# Side-chain replacements in a minibinder for an AraC effector-binding domain

The target is an AraC effector-binding domain-containing protein from an unclassified Methylibium.

Target sequence: MDDVTILQFPATRVAYLRHVGPYGSPAISQTWLRFSAWAAQRGLFQPDRRVLGAAQDRPPFTAPEQCRYDCCVEVDAAFQPEADVAVQVLPGGPYACVRYSGAGIAALHQAWSRLFREWLPASGRQATDGPALEWYDRPMEIDVKTGYLTCLLCVPLQAM

Starting minibinder: SKEEILEKYIKLLKEFGPFLSEEFREEVIKVFRKIVENNESEEKIRDSLSFIIKMVMIHSKYFKN

Folding the sequences together gives this model.
Amino acid sequence: MDDVTILQFPATRVAYLRHVGPYGSPAISQTWLRFSAWAAQRGLFQPDRRVLGAAQDRPPFTAPEQCRYDCCVEVDAAFQPEADVAVQVLPGGPYACVRYSGAGIAALHQAWSRLFREWLPASGRQATDGPALEWYDRPMEIDVKTGYLTCLLCVPLQAM
Amino acid sequence: SKEEILEKYIKLLKEFGPFLSEEFREEVIKVFRKIVENNESEEKIRDSLSFIIKMVMIHSKYFKN
């Protein structure tokens, strides 16, 4: 088991744009492009704001074509929804977190699978129904040869 | 300069281009140009462009199996 750390997160108000369809679909990149452009245009895309991917569903319990992936940026209380961009509060509380560093969607999915299938059952903890989070570093460095990226993978935990 | 930052990120995007459709790559470049045109801060421009290119890459086919 990799270095899993349990961290306490505050409840986080986010603006989000939702993609519906299989996790790992290339179409999610188009959603991120649209969302990032929208957020940058409104000054919401500041270096100190948290930016996250939120996976709301759990395959195989949800059919792939019905899975929801939310592109999220942290917003303050004054932000109002507009067009396809809505607001939600990501739950606060304990999360099991592991740092992912790698290239390729298959490696990312394997890291998620190890958290859910290996660490969680062995831990004696249970996940909530809340979203699983990909918490992206700001700023991000680019390795042009490999496309390596890092993020924190977070599974929400029930209180003990 | 803002123009040098834009040129750098367009070059990076083209280096990853074989896995993106030409249409989508052009959309990304349009977004890059708007961000550069609408911001005075080079720091904000770099942060936005680096984030966008990474998000596009992670969810595209560039990162093969």
């Amino acid at each position: 088991m990799d270095d899993v750390t349990i961290l306490q997160f505050p409840a986080t108000r986010v603006a989000y744009l939702r993609h519906v369809g299989p996790y790992g679909s290339p179409a999610i990149s188009q959603t991120w492009l649209r969302f990032s452009a929208w957020a940058a245009q409104r000054g919401l895309f500041q270096p100190d704001r948290r930016v996250l991917g939120a996976a709301q569903d759990r395959p195989p319990f949800t059919a792939p074509e019905q899975c929801r992936y939310d592109c999220c940026v942290e917003v303050d209380a004054a932000f109002q929804p507009e067009a396809d961009v809505a607001v939600q509060v990501l739950p606060g509380g304990p999360y099991a977190c592991v740092r992912y560093s790698g290239a390729g969607i298959a490696a990312l999915h394997q890291a998620w699978s190890r958290l859910f299938r290996e660490w969680l059952p062995a831990s004696g903890r249970q996940a909530t129904d809340g979203p699983a989070l990909e918490w992206y570093d700001r700023p991000m460095e680019i390795d042009v040869k490999t496309g390596y990226l890092t993020c924190l993978l977070c599974v929400p935990l029930q209180a003990m | 300069s803002k123009e040098e930052i834009l040129e750098k990120y367009i070059k990076l995007l083209k280096e990853f281009g074989p896995f993106l459709s030409e249409e989508f790559r052009e959309e990304v470049i349009k977004v890059f140009r708007k961000i550069v045109e609408n911001n005075e801060s080079e720091e904000k421009i770099r942060d936005s462009l680096s984030f966008i290119i990474k998000m596009v890459m992670i969810h595209s086919k560039y990162f093969k199996n």

All structures and outcomes here come from computational predictions of the interface, not from measurements.

## The third helix and the tail

The F63Y mutant ranks about level with the starting design, which remains the running best. In the binder's tail loop, Phe63 lies against target Ala103 and Gly104, whereas the tyrosine meets target Pro26. The tail seems to swap one resting place for another without gain.

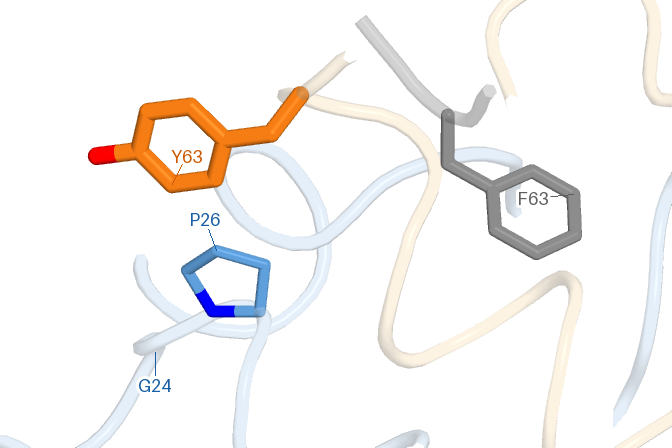
F63Y near target Gly24 and Pro26, with the old binder overlaid on the new pose, the old side chain gray, the new one orange and target residues blue. Dashes in these pictures mark polar contacts in a single prediction; the text goes by what most predictions agree on, which may be fewer bonds.

With F51M, predicted binding is stronger, and this mutant becomes the running best. Phe51, in the binder's third helix, touches target Trp32, Phe45, Val51, Tyr136 and Arg138. Methionine keeps Phe45 and Arg138, gives up the others and reaches Met140. A flexible hydrophobic chain may fit here more comfortably than a rigid ring.

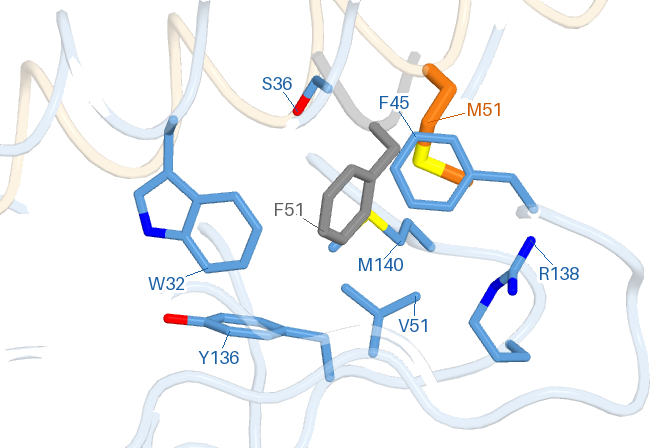
F51M among target Trp32, Phe45, Val51, Tyr136, Arg138 and Met140.

M57Q leaves the ranking essentially unchanged and is not kept. Binder Met57 only grazes target Ile142, while glutamine rests against it and hydrogen-bonds to the backbone of target Glu141. Binder Ser60 loses a backbone hydrogen bond to target Ser29, which may offset that gain.

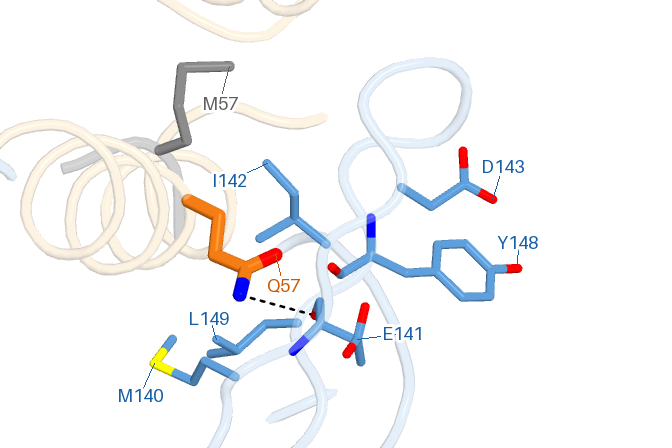
M57Q beside target Glu141 and Ile142.

## The second and third helices

Together, E27I and I52L rank far worse than the running best, and the complex cannot be placed reliably. Before, binder Glu27 in the second helix brushes target Leu33, and Ile52 in the third sits against target Ser36. Losing a surface charge or changing the branching at position 52 could each be responsible.

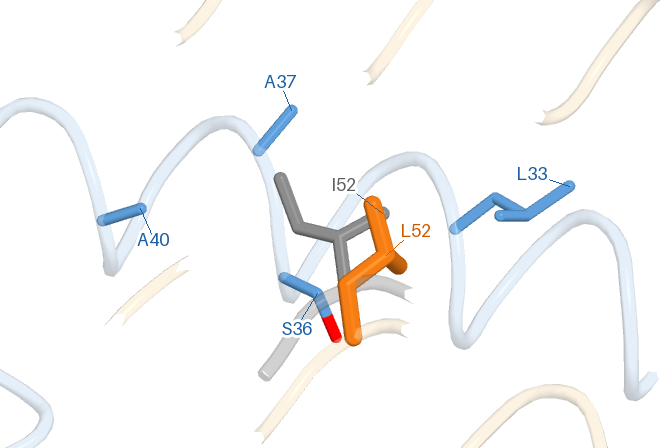
I52L near target Leu33, Ser36, Ala37 and Ala40.

Predicted binding is much weaker for the mutant combining M55Y, I58Y and H59F in the third helix. Tyr55 trades methionine's contacts with target Trp32 and Tyr136 for others, including a hydrogen bond to Arg138. Tyr58 keeps target Leu149 and adds Tyr136, Met140 and Ile142. Phe59 cannot make histidine's side-chain hydrogen bonds to target Trp32 and Tyr136. Crowding or lost polar pairing could explain the drop, but no single replacement can be blamed.

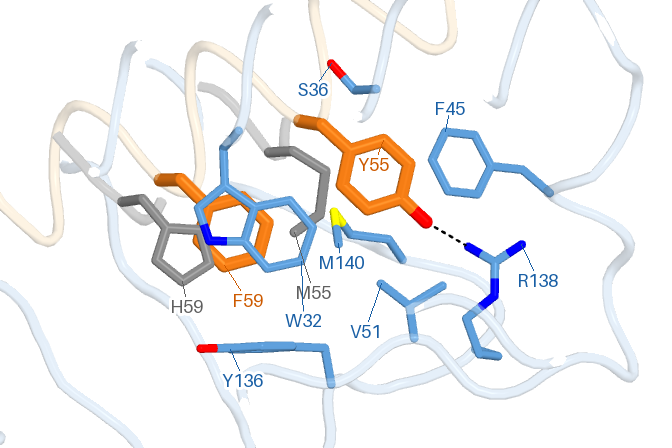
H59F and M55Y with target Trp32, Ser36, Phe45, Val51, Tyr136 and Arg138.

I35K ranks far worse, with no dependable bound arrangement. In the running best, binder Ile35 has no consistent target contact, so contacts do not explain this. The isoleucine may support the second helix's position in a way that a charged lysine cannot.

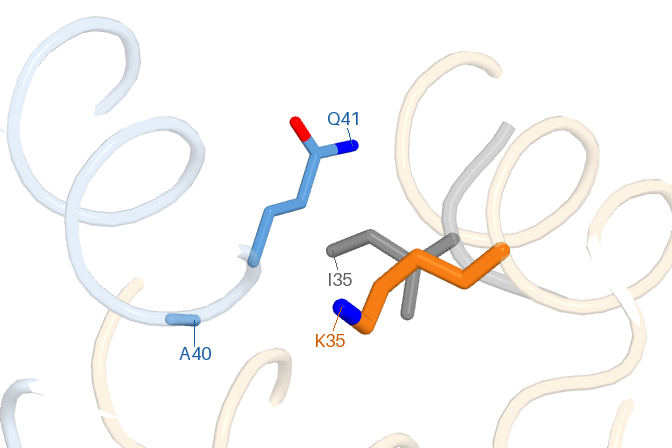
I35K overlaid on the earlier design's pose, near target Ala40 and Gln41.

I58K weakens predicted binding. Like isoleucine, the binder's lysine touches target Leu149, and it adds a salt bridge to Glu134 and hydrogen bonds to Tyr69 and Tyr136. Binder His59, however, loses its packing against target Trp32. The new bonds may not repay the cost of burying a charge.

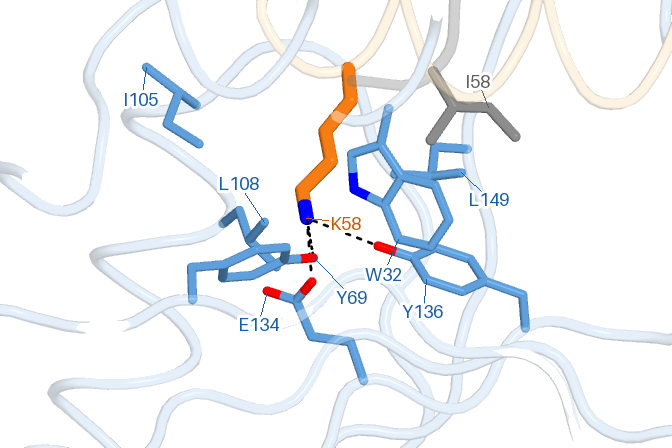
I58K among target Trp32, Tyr69, Glu134, Tyr136 and Leu149.

The V31L mutant ranks far below the running best and yields no trustworthy pose. Binder Val31 fits against Leu33 and Ala37 on a target helix, where there is probably too little room for a longer side chain.

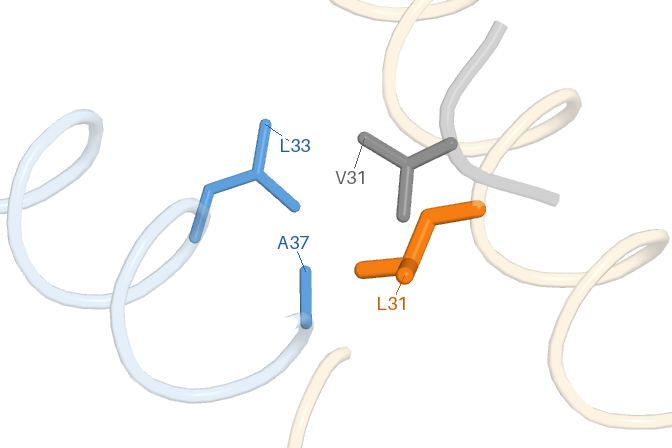
V31L facing target Leu33 and Ala37.

## The tail and the residues around target Ser29

F63P ranks better and is carried forward. In the running best, binder Phe63 lies against target Gly24 and Ser25, while proline finds no regular partner. The gains appear at binder His59, which reaches target Ile105 and hydrogen-bonds to Glu134, although it loses packing against Trp32. Proline restricts the backbone and may help the end of the helix settle.

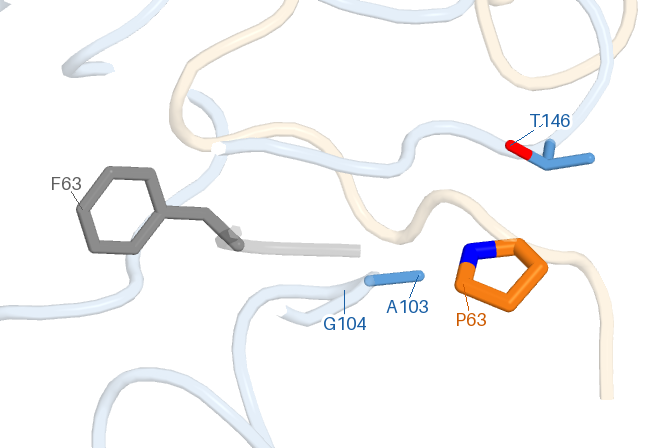
F63P near target Ala103, Gly104 and Thr146, with the old binder overlaid on the new pose.

Predicted binding is weaker with F24Y. Phe24, in the binder's second helix, covers target Ser29, Gln30 and Leu33. Tyrosine keeps the last two and hydrogen-bonds to Ser29, but binder His59 loses target Ile105. Accommodating the hydroxyl may shift the binder unfavorably.

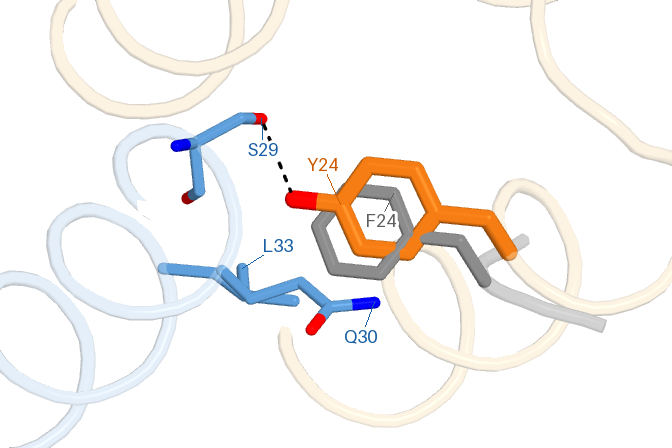
F24Y against target Ser29, Gln30 and Leu33.

Pairing I52M with H59F ranks far worse and leaves the binder's placement uncertain. Binder Ile52 had rested on target Ser36 and Ala37, while His59 lay among Ile28, Tyr69 and Ile105 and hydrogen-bonded to Glu134. Both mutants containing H59F fall sharply, suggesting that the polar ring matters, though neither isolates it.

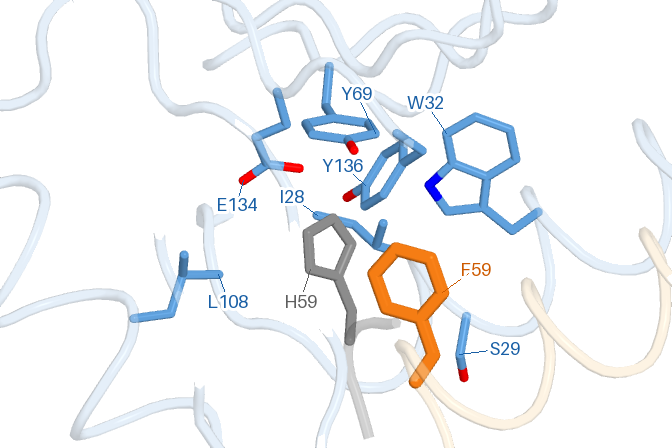
H59F among target Ile28, Ser29, Trp32, Tyr69, Glu134 and Tyr136.

## The edges of the interface

D47R with Y62G strengthens predicted binding, giving a new running best. Binder Asp47 has no stable contact by this stage, whereas the long arginine lies along the target loop of Phe45, Gln46 and Pro47. Tail residue 62 touches the target only lightly as either tyrosine or glycine. Binder Ser50 and Ile53 also gain contact with target Met140. Arginine's reach is a plausible cause, but glycine's flexibility could contribute.

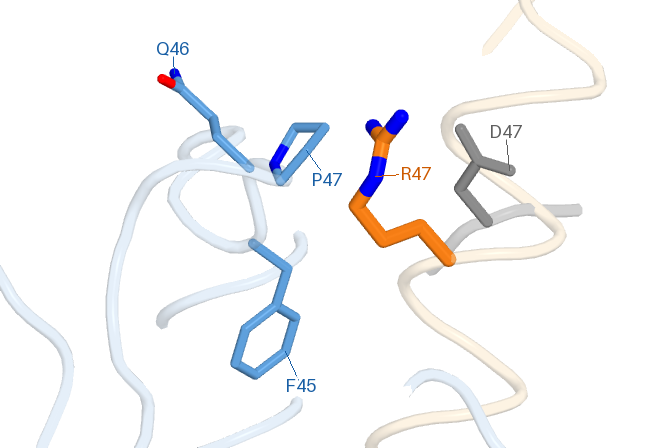
D47R beside target Phe45, Gln46 and Pro47.

L12I makes no appreciable difference to the ranking and is dropped. Leu12, in the binder's first helix, skims target Met140 and Ile142, and isoleucine skims only Met140. So marginal a contact apparently tolerates either shape.

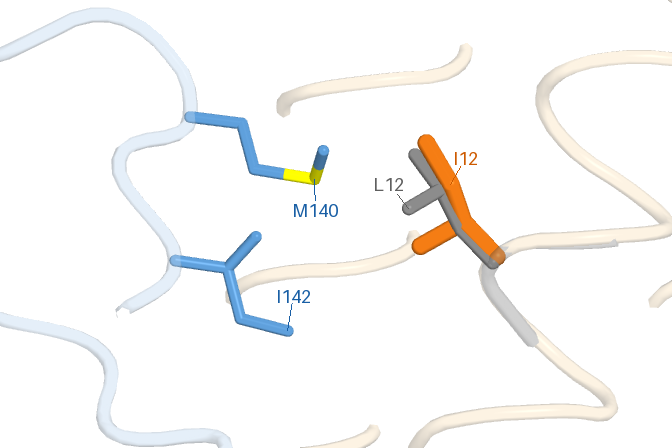
L12I near target Met140 and Ile142.

The V31A mutant ranks about the same, so valine stays. The binder's alanine makes only faint contact with target Leu33 and Ala37. Set beside V31L, this suggests that the site tolerates a gap much more readily than extra bulk.

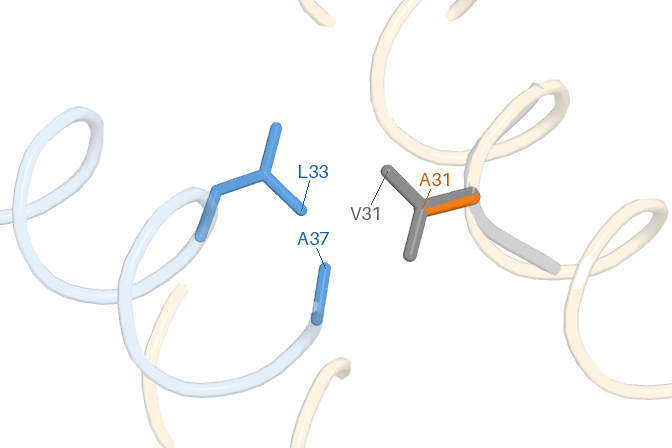
V31A facing target Leu33 and Ala37.

## The central face and the flanking helix

The combination of K54M, M55L and M57I ranks better and becomes the running best. Binder Met54 gives up lysine's hydrogen bonds to the backbones of target Arg138 and Thr150, keeps Tyr136 and Leu149, and lies against Thr150. Leu55 retains methionine's partners, target Trp32, Val51 and Tyr136. Ile57 turns glancing contacts into packing against target Ala103 and Leu149, and the backbones of binder residues 57 and 58 both hydrogen-bond to that of target Gly104. Removing a charge from a hydrophobic patch and seating the helix more closely may both help, but the contributions cannot be separated.

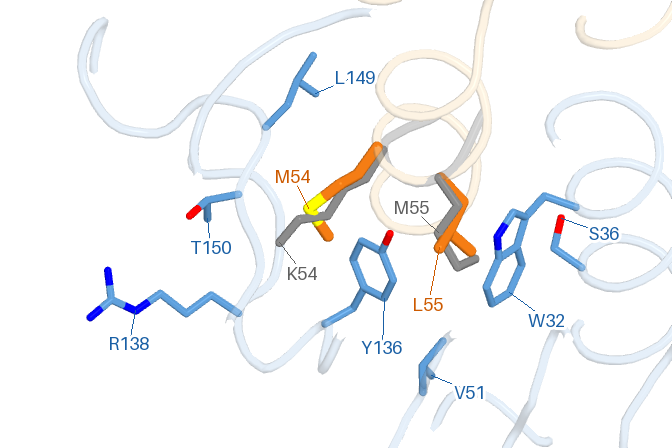
K54M and M55L with target Trp32, Val51, Tyr136, Arg138, Leu149 and Thr150.

V28W makes predicted binding much weaker. Both valine and tryptophan touch target Leu33, but binder Phe24 and Val56 lose contact with target Ser29, and Ile57 loses Ala103. The large ring probably wedges the binder away from this target helix.

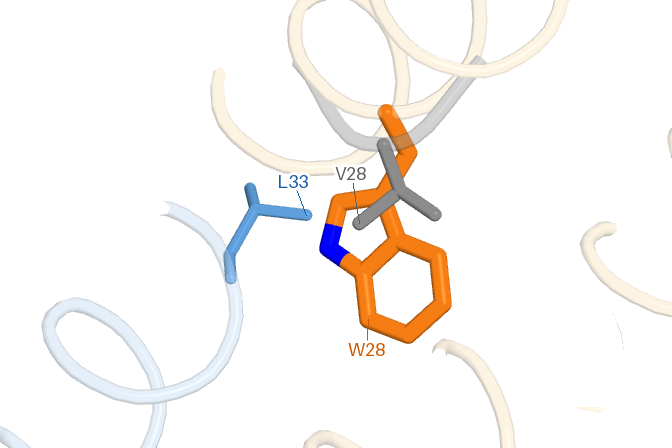
V28W against target Leu33.

A mutant carrying F24Y, I58Y and S60T ranks worse. Binder Tyr24 hydrogen-bonds to target Ser29 and Gln30, and Tyr58 reaches target Tyr100, Leu108 and Cys151. However, the backbone hydrogen bonds from binder residues 57, 58 and 60 to target Gly104 and Ile105 disappear, as does the bond from His59 to target Glu134. Thr60 touches target Ser29 instead. Those losses may explain the result, although F24Y was already unfavorable alone.

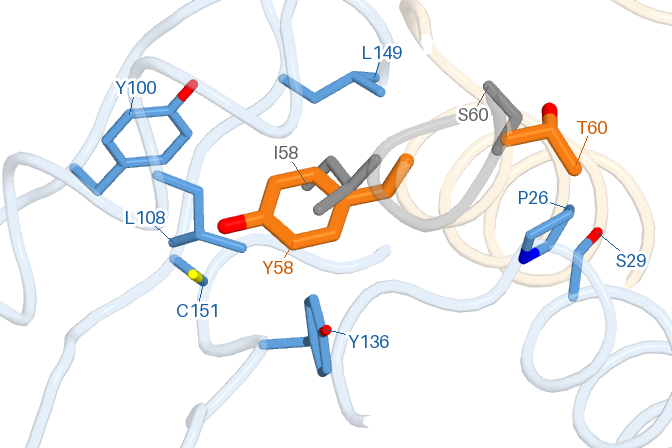
I58Y and S60T with target Ser29, Tyr100, Leu108, Leu149 and Cys151.

## The resulting interface

The overall best design carries D47R, F51M, K54M, M55L, M57I, Y62G and F63P. It ranks far better than the start, and its interface is predicted with confidence.

Final sequence: SKEEILEKYIKLLKEFGPFLSEEFREEVIKVFRKIVENNESEEKIRRSLSMIIMLVIIHSKGPKN

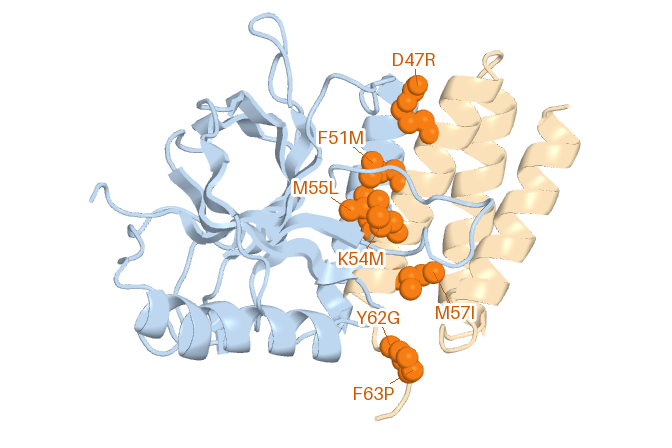
The final complex, with the target pale blue, the binder pale orange and side chains that differ from the start as orange spheres.

The predictions favor a third helix with medium-sized, nonaromatic hydrophobic side chains: Met51 against target Phe45 and Val51, Ile52 against Ser36, Leu55 against Trp32 and Tyr136, and Met54, Ile57 and Ile58 around Leu149. Binder His59 supplies the polar center, hydrogen-bonding to target Trp32, Tyr69, Glu134 and Tyr136, while the neighboring backbone pairs with target Gly104 and Ile105. At the edges, the preferred design has a long arginine at 47 and glycine and proline at 62 and 63. Several of these preferences rest on combined replacements.

Along target Leu33, the predictions favor binder Phe24 and small hydrophobic residues at 28 and 31, with isoleucine retained at 35. They disfavor extra bulk at 28 or 31, lysine at 35 or 58, tyrosine at 24 and, less certainly, tyrosine at 58 or phenylalanine at 59. New hydrogen bonds appear to be of little use when they disturb the existing fit.